The target was the CRISPR-associated endoribonuclease Cas2 from the Terrabacteria group.

Target sequence: MNNRFMRVIVMFDLPVITEKERKIATKFRKYLLDDGFIMMQYSVYSRICKNNDDLNKHINRLKINAPKTGNIRLLQVTENQYNNIIMFSGTKKVEEDISIESLLVFE

Starting minibinder: SKRGEIEAVLRLRKTGDYLLLFIVFEKNDDGKWNIYVDYDASNKKGEERLEEFAEELKEFNGSSDDLFEEIEDLILDFFEEILEEEEEEE

All structures and binding outcomes described here were computed, and none was measured.

## Trial 1: Positions 9 and 20

With Val9Leu and Leu20Asn, the binder was predicted to hold the target less firmly, and the starting design remained the incumbent. Val9 on strand 1 had rested against target Leu33 and Met39, and Leu20 on strand 2 against target Arg29, Lys30 and Leu33. The variant could not be placed reliably, so crowding by leucine and lost nonpolar contact from asparagine remained conjectures.

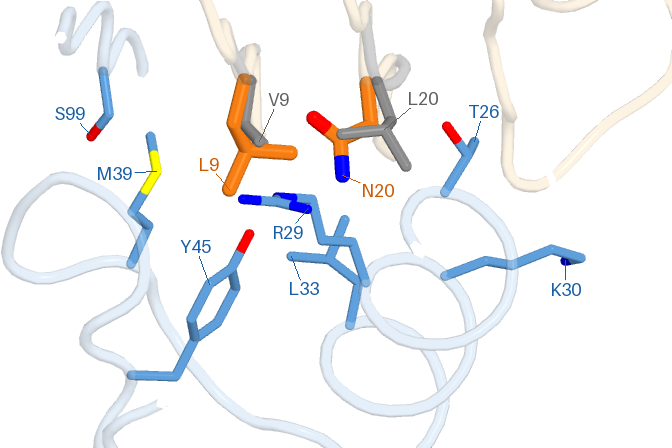
Val9Leu and Leu20Asn are overlaid on the earlier pose near target Leu33 and Met39, with old side chains gray, new ones orange and target residues blue. In every panel, a dashed line is a polar contact in that particular model; the discussion ignores those that don't recur across predictions.

## Trial 2: Positions 5 and 7

The computed outcome of Glu5Asn and Glu7Asp for engagement of the target was a loss. On strand 1, Glu5 had hydrogen-bonded to target Tyr42, while Glu7 had formed a salt bridge with target Arg29 and hydrogen bonds to Tyr45 and the Ser43 backbone. Shorter side chains may have reached these partners poorly, but no dependable pose emerged to show it.

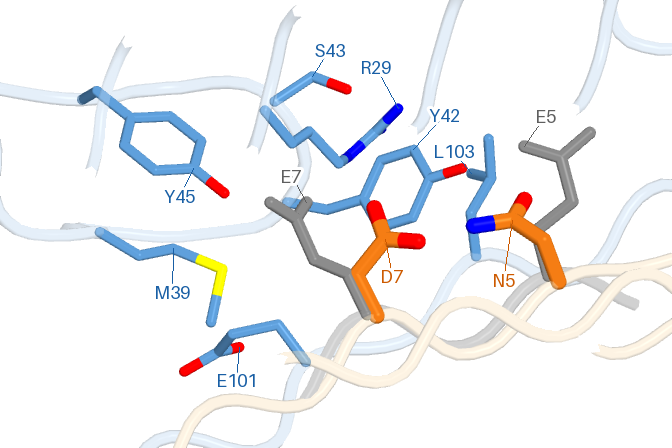
Glu5Asn and Glu7Asp are overlaid on the earlier pose beside target Arg29, Tyr42 and Tyr45.

## Trial 3: Positions 74 and 83

Upon Leu74Lys and Leu83Lys in helix 2, the complex was predicted to form more readily, and this variant became the incumbent. Leu83 had only grazed target Asp97 and Ile98, whereas Lys83 formed a salt bridge with Asp97. Binder Glu80 also settled against target Ile98. Position 74 made no lasting contact in either form, so the charge pair was the likelier explanation, although neither mutation was tested alone.

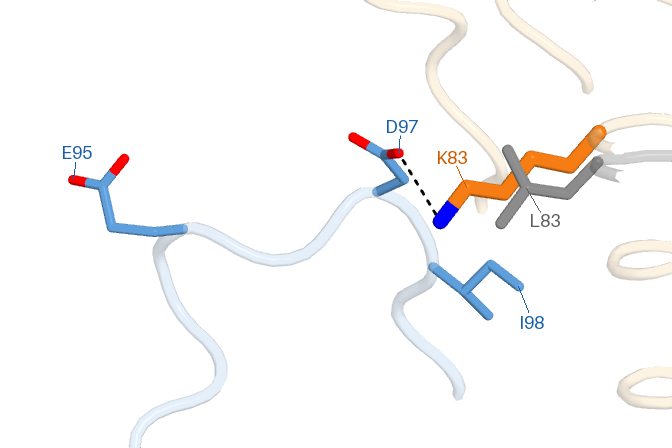
Leu83Lys is shown with target Glu95, Asp97 and Ile98.

## Trial 4: Position 18

Under Tyr18Trp, the modelled affinity moved upward, and the mutation was kept. On strand 2, tyrosine had hydrogen-bonded to target Lys30 and Asp34. Tryptophan retained the bond to Asp34 and lay across Lys30, Leu33 and Asp34. Its broader ring probably covered this target helix better, even though binder Leu20 lost its contact with Lys30 and binder Asp40 lost a salt bridge to it.

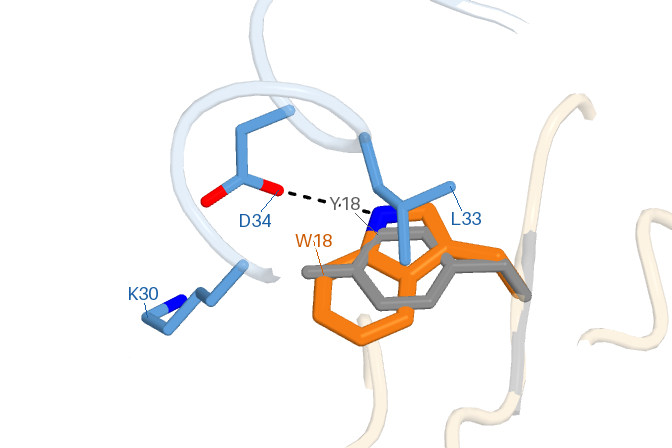
Tyr18Trp is shown with target Lys30, Leu33 and Asp34.

## Trial 5: Positions 36 and 72

Carrying Tyr36Lys and Glu72Leu, the binder was expected to attach far less firmly. On strand 3, Lys36 still lay against target Arg22, but now brought like charges together. In helix 2, Glu72 had touched target Ile100 and hydrogen-bonded to Ser102, while leucine hardly reached either. Repulsion, the missing bond or both could have caused the drop.

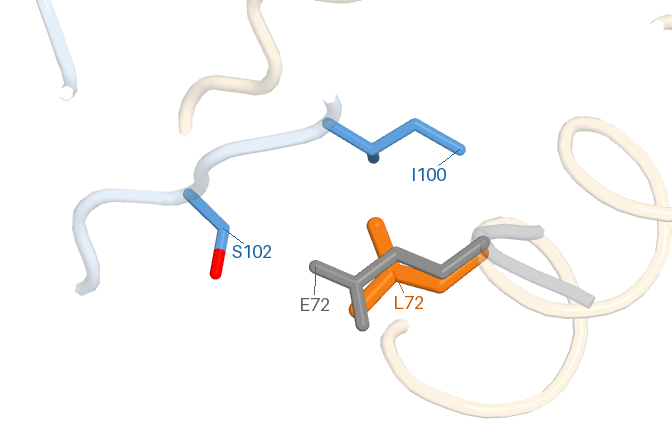
Glu72Leu appears beside target Ile100 and Ser102.

## Trial 6: Position 9

The binder with Val9Thr fell far below the incumbent in predicted binding. Threonine preserved the backbone hydrogen bond to target Ser99 and the contact with Leu33, but lost Met39. Because threonine is about the size of valine, this single mutation suggested that a hydroxyl was costly in that nonpolar patch.

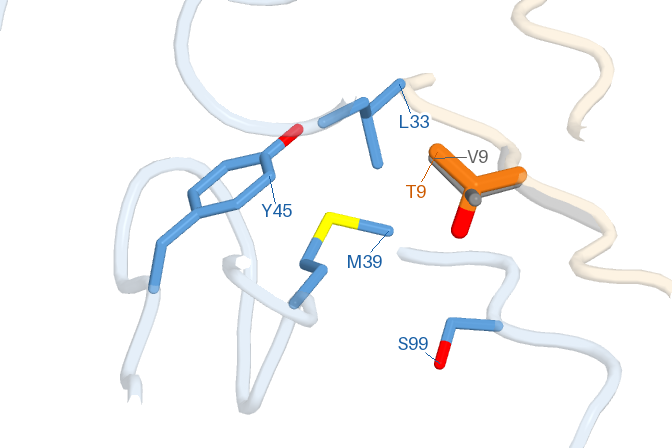
Val9Thr appears among target Leu33, Met39 and Ser99.

## Trial 7: Positions 20 and 68

With Leu20Phe and Phe68Trp, the binder was predicted to hold the target far less firmly. Phe20 kept leucine's contacts and added target Thr26. In helix 2, Phe68 had touched target Ser102, Leu103 and Leu104, but tryptophan met only Leu104. Either larger side chain may have fitted poorly, and contacts gained elsewhere did not compensate.

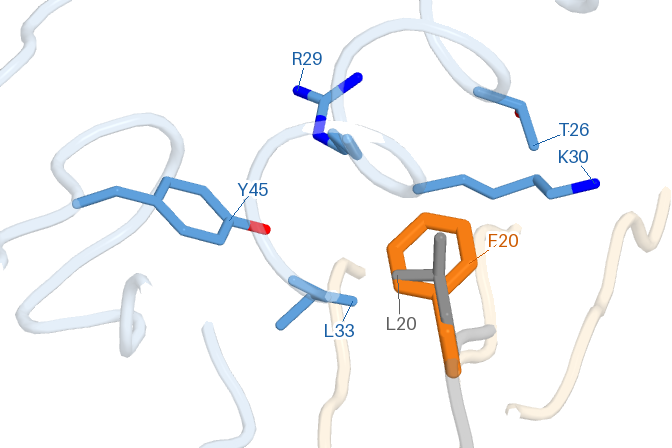
Leu20Phe is drawn with target Thr26, Arg29 and Leu33.

## Trial 8: Positions 7 and 20

The computed outcome of Glu7Asp and Leu20Phe was a large loss of engagement. Asp7 retained the salt bridge to target Arg29 and the hydrogen bond to Tyr45, but no longer packed against Tyr45 or bonded to the Ser43 backbone. Phe20 again added target Thr26. Its presence in two large losses made it a suspect, though its contacts revealed no defect.

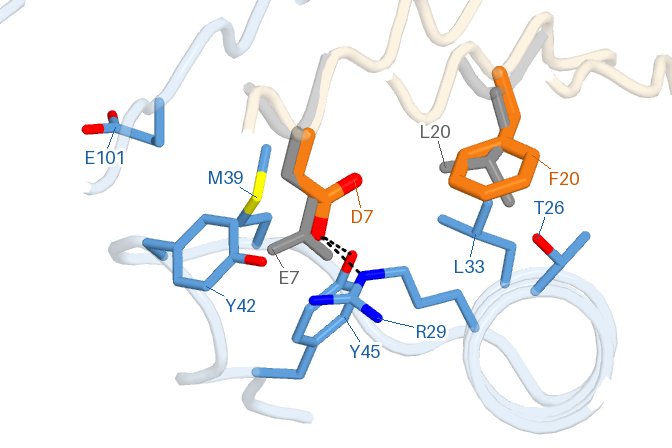
Glu7Asp and Leu20Phe are drawn with target Thr26, Arg29 and Tyr45.

## Trial 9: Positions 6 and 22

Upon Ile6His and Phe22Trp, the complex was predicted to form far less readily. Ile6 on strand 1 had only skimmed the target, while Phe22 on strand 2 had nestled among target Val16, Arg29 and Tyr42. Tryptophan may have overfilled that space, or histidine disturbed the strand, but the variant's placement was too uncertain to tell.

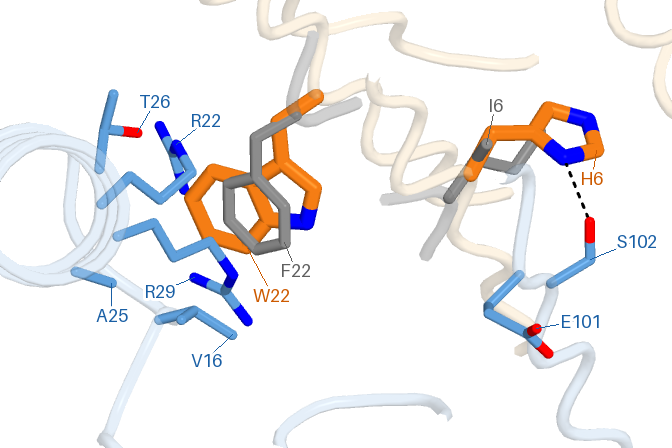
Ile6His and Phe22Trp are shown near target Val16, Arg29 and Ser102.

## Trial 10: Positions 36 and 68

Under Tyr36Phe and Phe68Leu, the modelled affinity rose, and both mutations were carried forward. Phe36 lay against target Arg22 as tyrosine had, so that contact needed no hydroxyl. Leu68 kept target Ser102 but gave up Leu103 and Leu104 in this model. These contacts did not explain the gain.

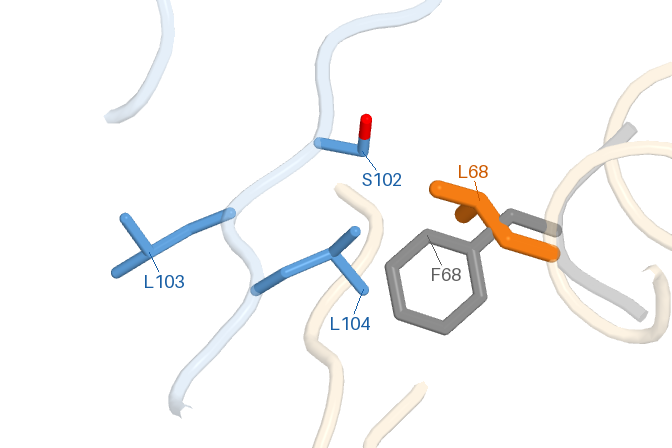
Phe68Leu is shown with target Ser102, Leu103 and Leu104.

## Trial 11: Position 55

Carrying Glu55Lys, the binder was expected to attach less firmly. Neither residue at this helix 1 position made lasting contact with the target. Elsewhere, binder Glu80 left target Ile98, and binder Asp38 gained a hydrogen bond to target Thr26. The charge reversal may have acted indirectly, through the fold or longer-range electrostatics.

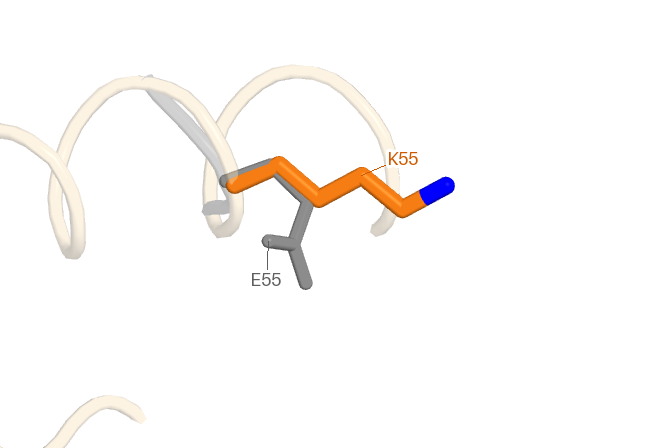
Glu55Lys is shown with no target residue near enough to draw.

## Trial 12: Positions 2 and 9

The binder with Lys2Leu and Val9Thr underperformed the incumbent in predicted binding. Near the start of strand 1, Lys2 had brushed target Val105, whereas leucine rested on Phe106. Thr9 kept all of valine's contacts this time, including target Met39. Polarity therefore offered a more consistent explanation for the two threonine variants than the loss of that contact.

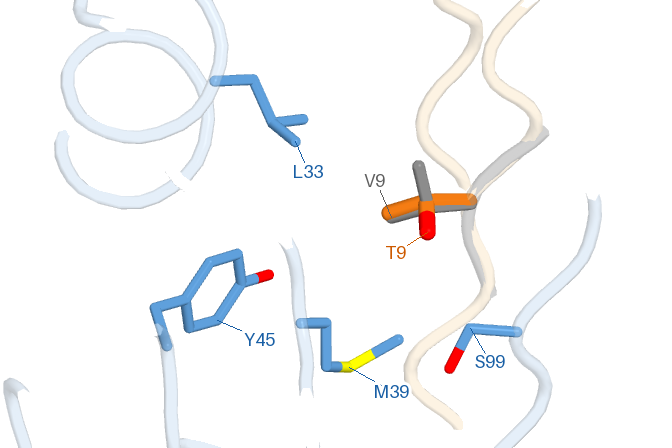
Val9Thr is drawn with target Leu33, Met39 and Tyr45.

## Trial 13: Position 5

With Glu5Tyr, the binder was predicted to hold the target less firmly. Tyrosine kept the backbone pairing with target Leu103 and added contacts with Val16 and Val105, but lost the hydrogen bond to Tyr42. Binder Glu80 also left target Ile98. The glutamate's hydrogen bond may have been worth more than the extra packing.

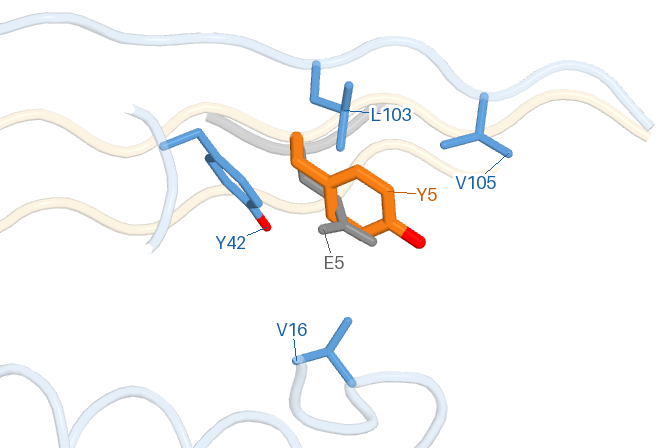
Glu5Tyr appears among target Val16, Tyr42, Leu103 and Val105.

## Trial 14: Positions 40 and 66

The computed outcome of Asp40Ala and Asp66Glu was improved engagement, giving a new incumbent. On strand 3, alanine touched target Lys30 as aspartate had, and position 66 in helix 2 had no stable contact before or after. Hydrogen bonds from binder Trp18 to target Asp34 and from binder Arg11 to the target Phe37 backbone disappeared. The contacts left this improvement unexplained.

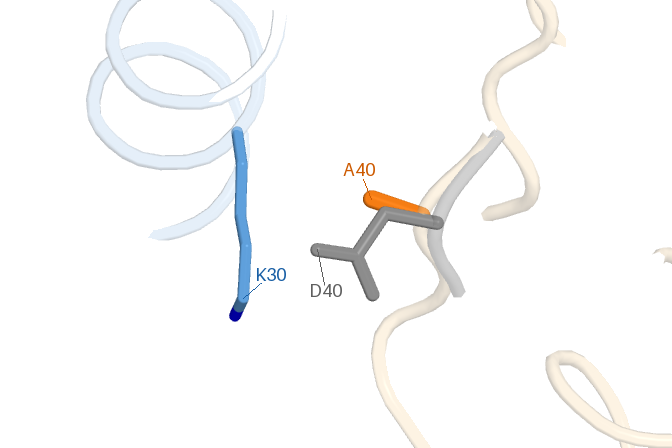
Asp40Ala appears beside target Lys30.

## Trial 15: Positions 68 and 79

Upon Leu68Asn and Phe79His, the complex was predicted to form less readily. In the incumbent, Leu68 touched target Ser102 and Leu104, of which asparagine kept only Leu104. His79 retained phenylalanine's contact with target Ile98 and added a hydrogen bond to the Asp97 backbone. Both mutations made helix 2 more polar where it faced nonpolar side chains, which plausibly outweighed the new bond.

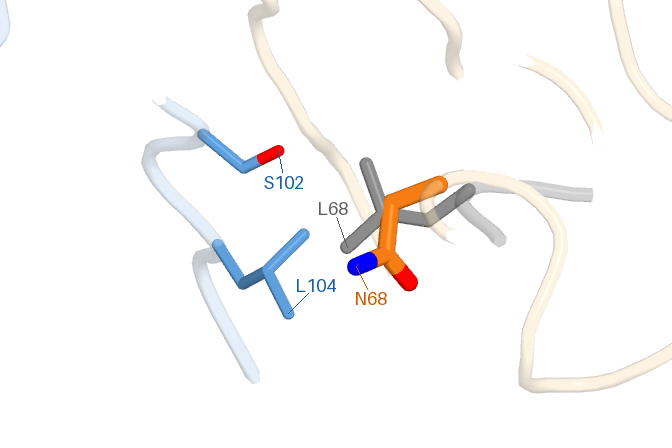
Leu68Asn is shown with target Ser102 and Leu104.

## Trial 16: Positions 1 and 9

Under Ser1Tyr and Val9Ala, the modelled affinity moved downward. Tyr1 exchanged a backbone hydrogen bond with target Glu107 for contact with Leu104 and Phe106. Ala9 still paired with target Ser99 but reached neither Leu33 nor Met39. This fitted a need to fill the space at position 9, although the terminal mutation could also have contributed.

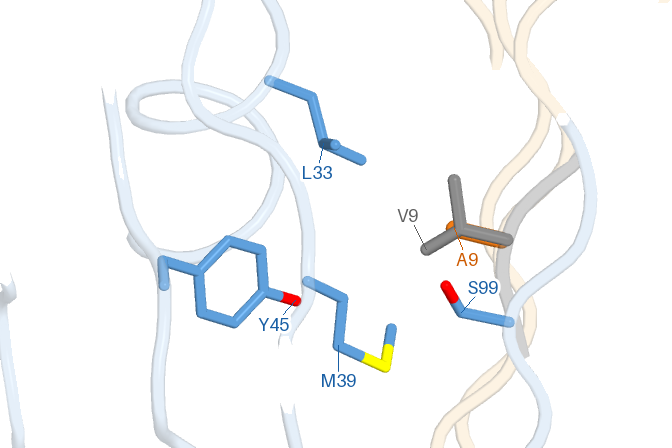
Val9Ala is shown with target Leu33, Met39 and Ser99.

## Trial 17: Positions 3 and 7

Carrying Arg3Asn and Glu7Asp, the binder was expected to attach about as firmly, and the incumbent stayed. On strand 1, Asn3 kept the backbone pairing with target Val105 but lost arginine's packing and its salt bridge to Glu107. Asp7 again held target Arg29 while losing the bond to Ser43. Aspartate thus appeared tolerable in this setting, which cautioned against blaming it alone for trials 2 and 8.

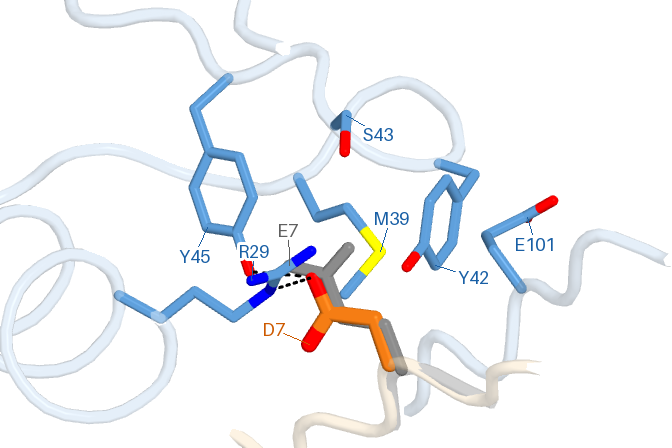
Glu7Asp is drawn with target Arg29, Ser43 and Tyr45.

## Trial 18: Positions 18 and 38

The binder with Trp18Tyr and Asp38Gln fell far short of the incumbent in predicted binding. Tyr18 recovered its hydrogen bonds to target Lys30 and Asp34 but stopped packing against Lys30, reversing trial 4. On strand 3, neutral Gln38 still touched target Arg22 and Thr26 but lost the salt bridge to Lys23, which may have deepened the loss.

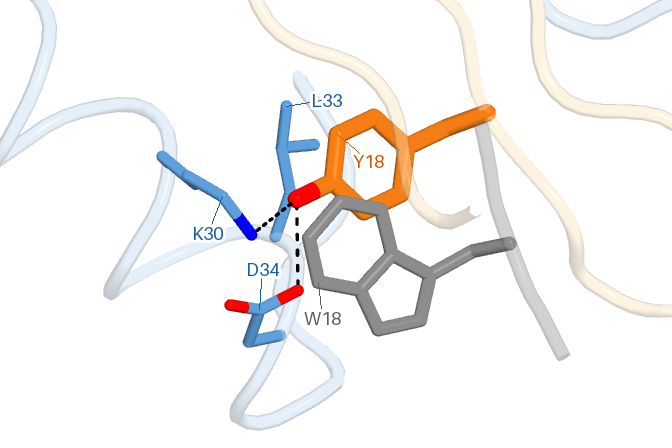
Trp18Tyr is drawn with target Lys30, Leu33 and Asp34.

## Trial 19: Positions 20 and 41

With Leu20Tyr and Ala41Glu, the binder was predicted to hold the target about as firmly, and neither mutation was kept. Tyr20 added contact with target Thr26 and a hydrogen bond to Arg29, while binder Phe22 shifted from target Arg29 to Arg22. Position 41 on strand 3 only grazed target Lys30 in either form. Since a ring was tolerated here, bulk alone seemed an inadequate explanation for the Leu20Phe variants.

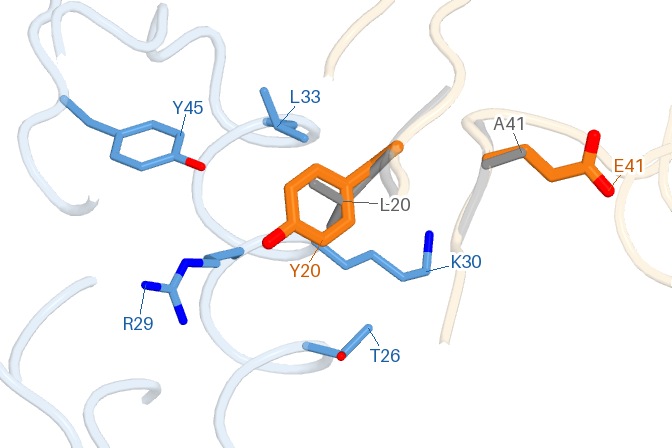
Leu20Tyr and Ala41Glu appear with target Thr26, Arg29 and Lys30.

## The final design and what the target favored

The best design was the incumbent from trial 14, predicted to bind far better than the start. It carried Tyr18Trp, Tyr36Phe, Asp40Ala, Asp66Glu, Phe68Leu, Leu74Lys and Leu83Lys.

Final sequence: SKRGEIEAVLRLRKTGDWLLLFIVFEKNDDGKWNIFVDYAASNKKGEERLEEFAEELKEFNGSSDELLEEIEDKILDFFEEIKEEEEEEE

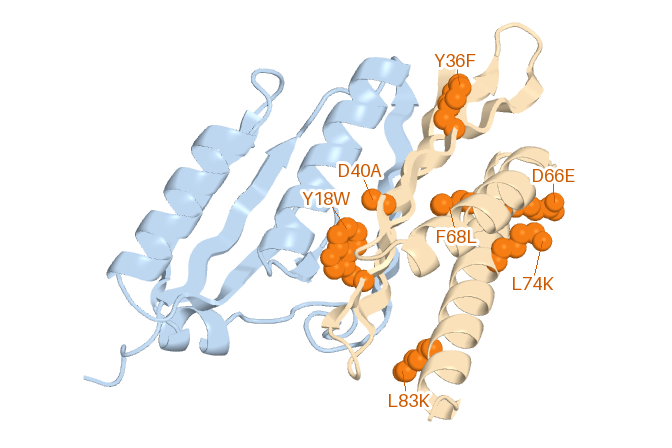
The final complex is shown with the target pale blue, the binder pale orange and side chains that differ from the start as orange spheres.

The predictions favored a binder whose first strand paired, backbone to backbone, with target residues Asp97 to Glu107. Along that strand, they favored valine at position 9 against target Leu33 and Met39, and glutamate at 5 for target Tyr42. An acidic residue at 7 met target Arg29 and Tyr45.

Across the binder's sheet, the clearest preference was tryptophan at 18, over target Lys30 and Leu33. The favored surface also held nonpolar Leu20 and Phe22, an aromatic ring at 36 against target Arg22, and Asp38 opposite target Lys23. On helix 2, it offered nonpolar Leu68 and Phe79 to target Leu104 and Ile98, Glu72 to target Ser102, and Lys83 to target Asp97. Apart from positions 5, 9 and 18, these preferences rested on paired mutations.

The predictions disfavored threonine at binder position 9, tyrosine at 5 and lysine at 55. Less certainly, they argued against a positive charge beside target Arg22, polar replacements at binder positions 68 and 79, phenylalanine at 20, and tryptophan at 22 or 68.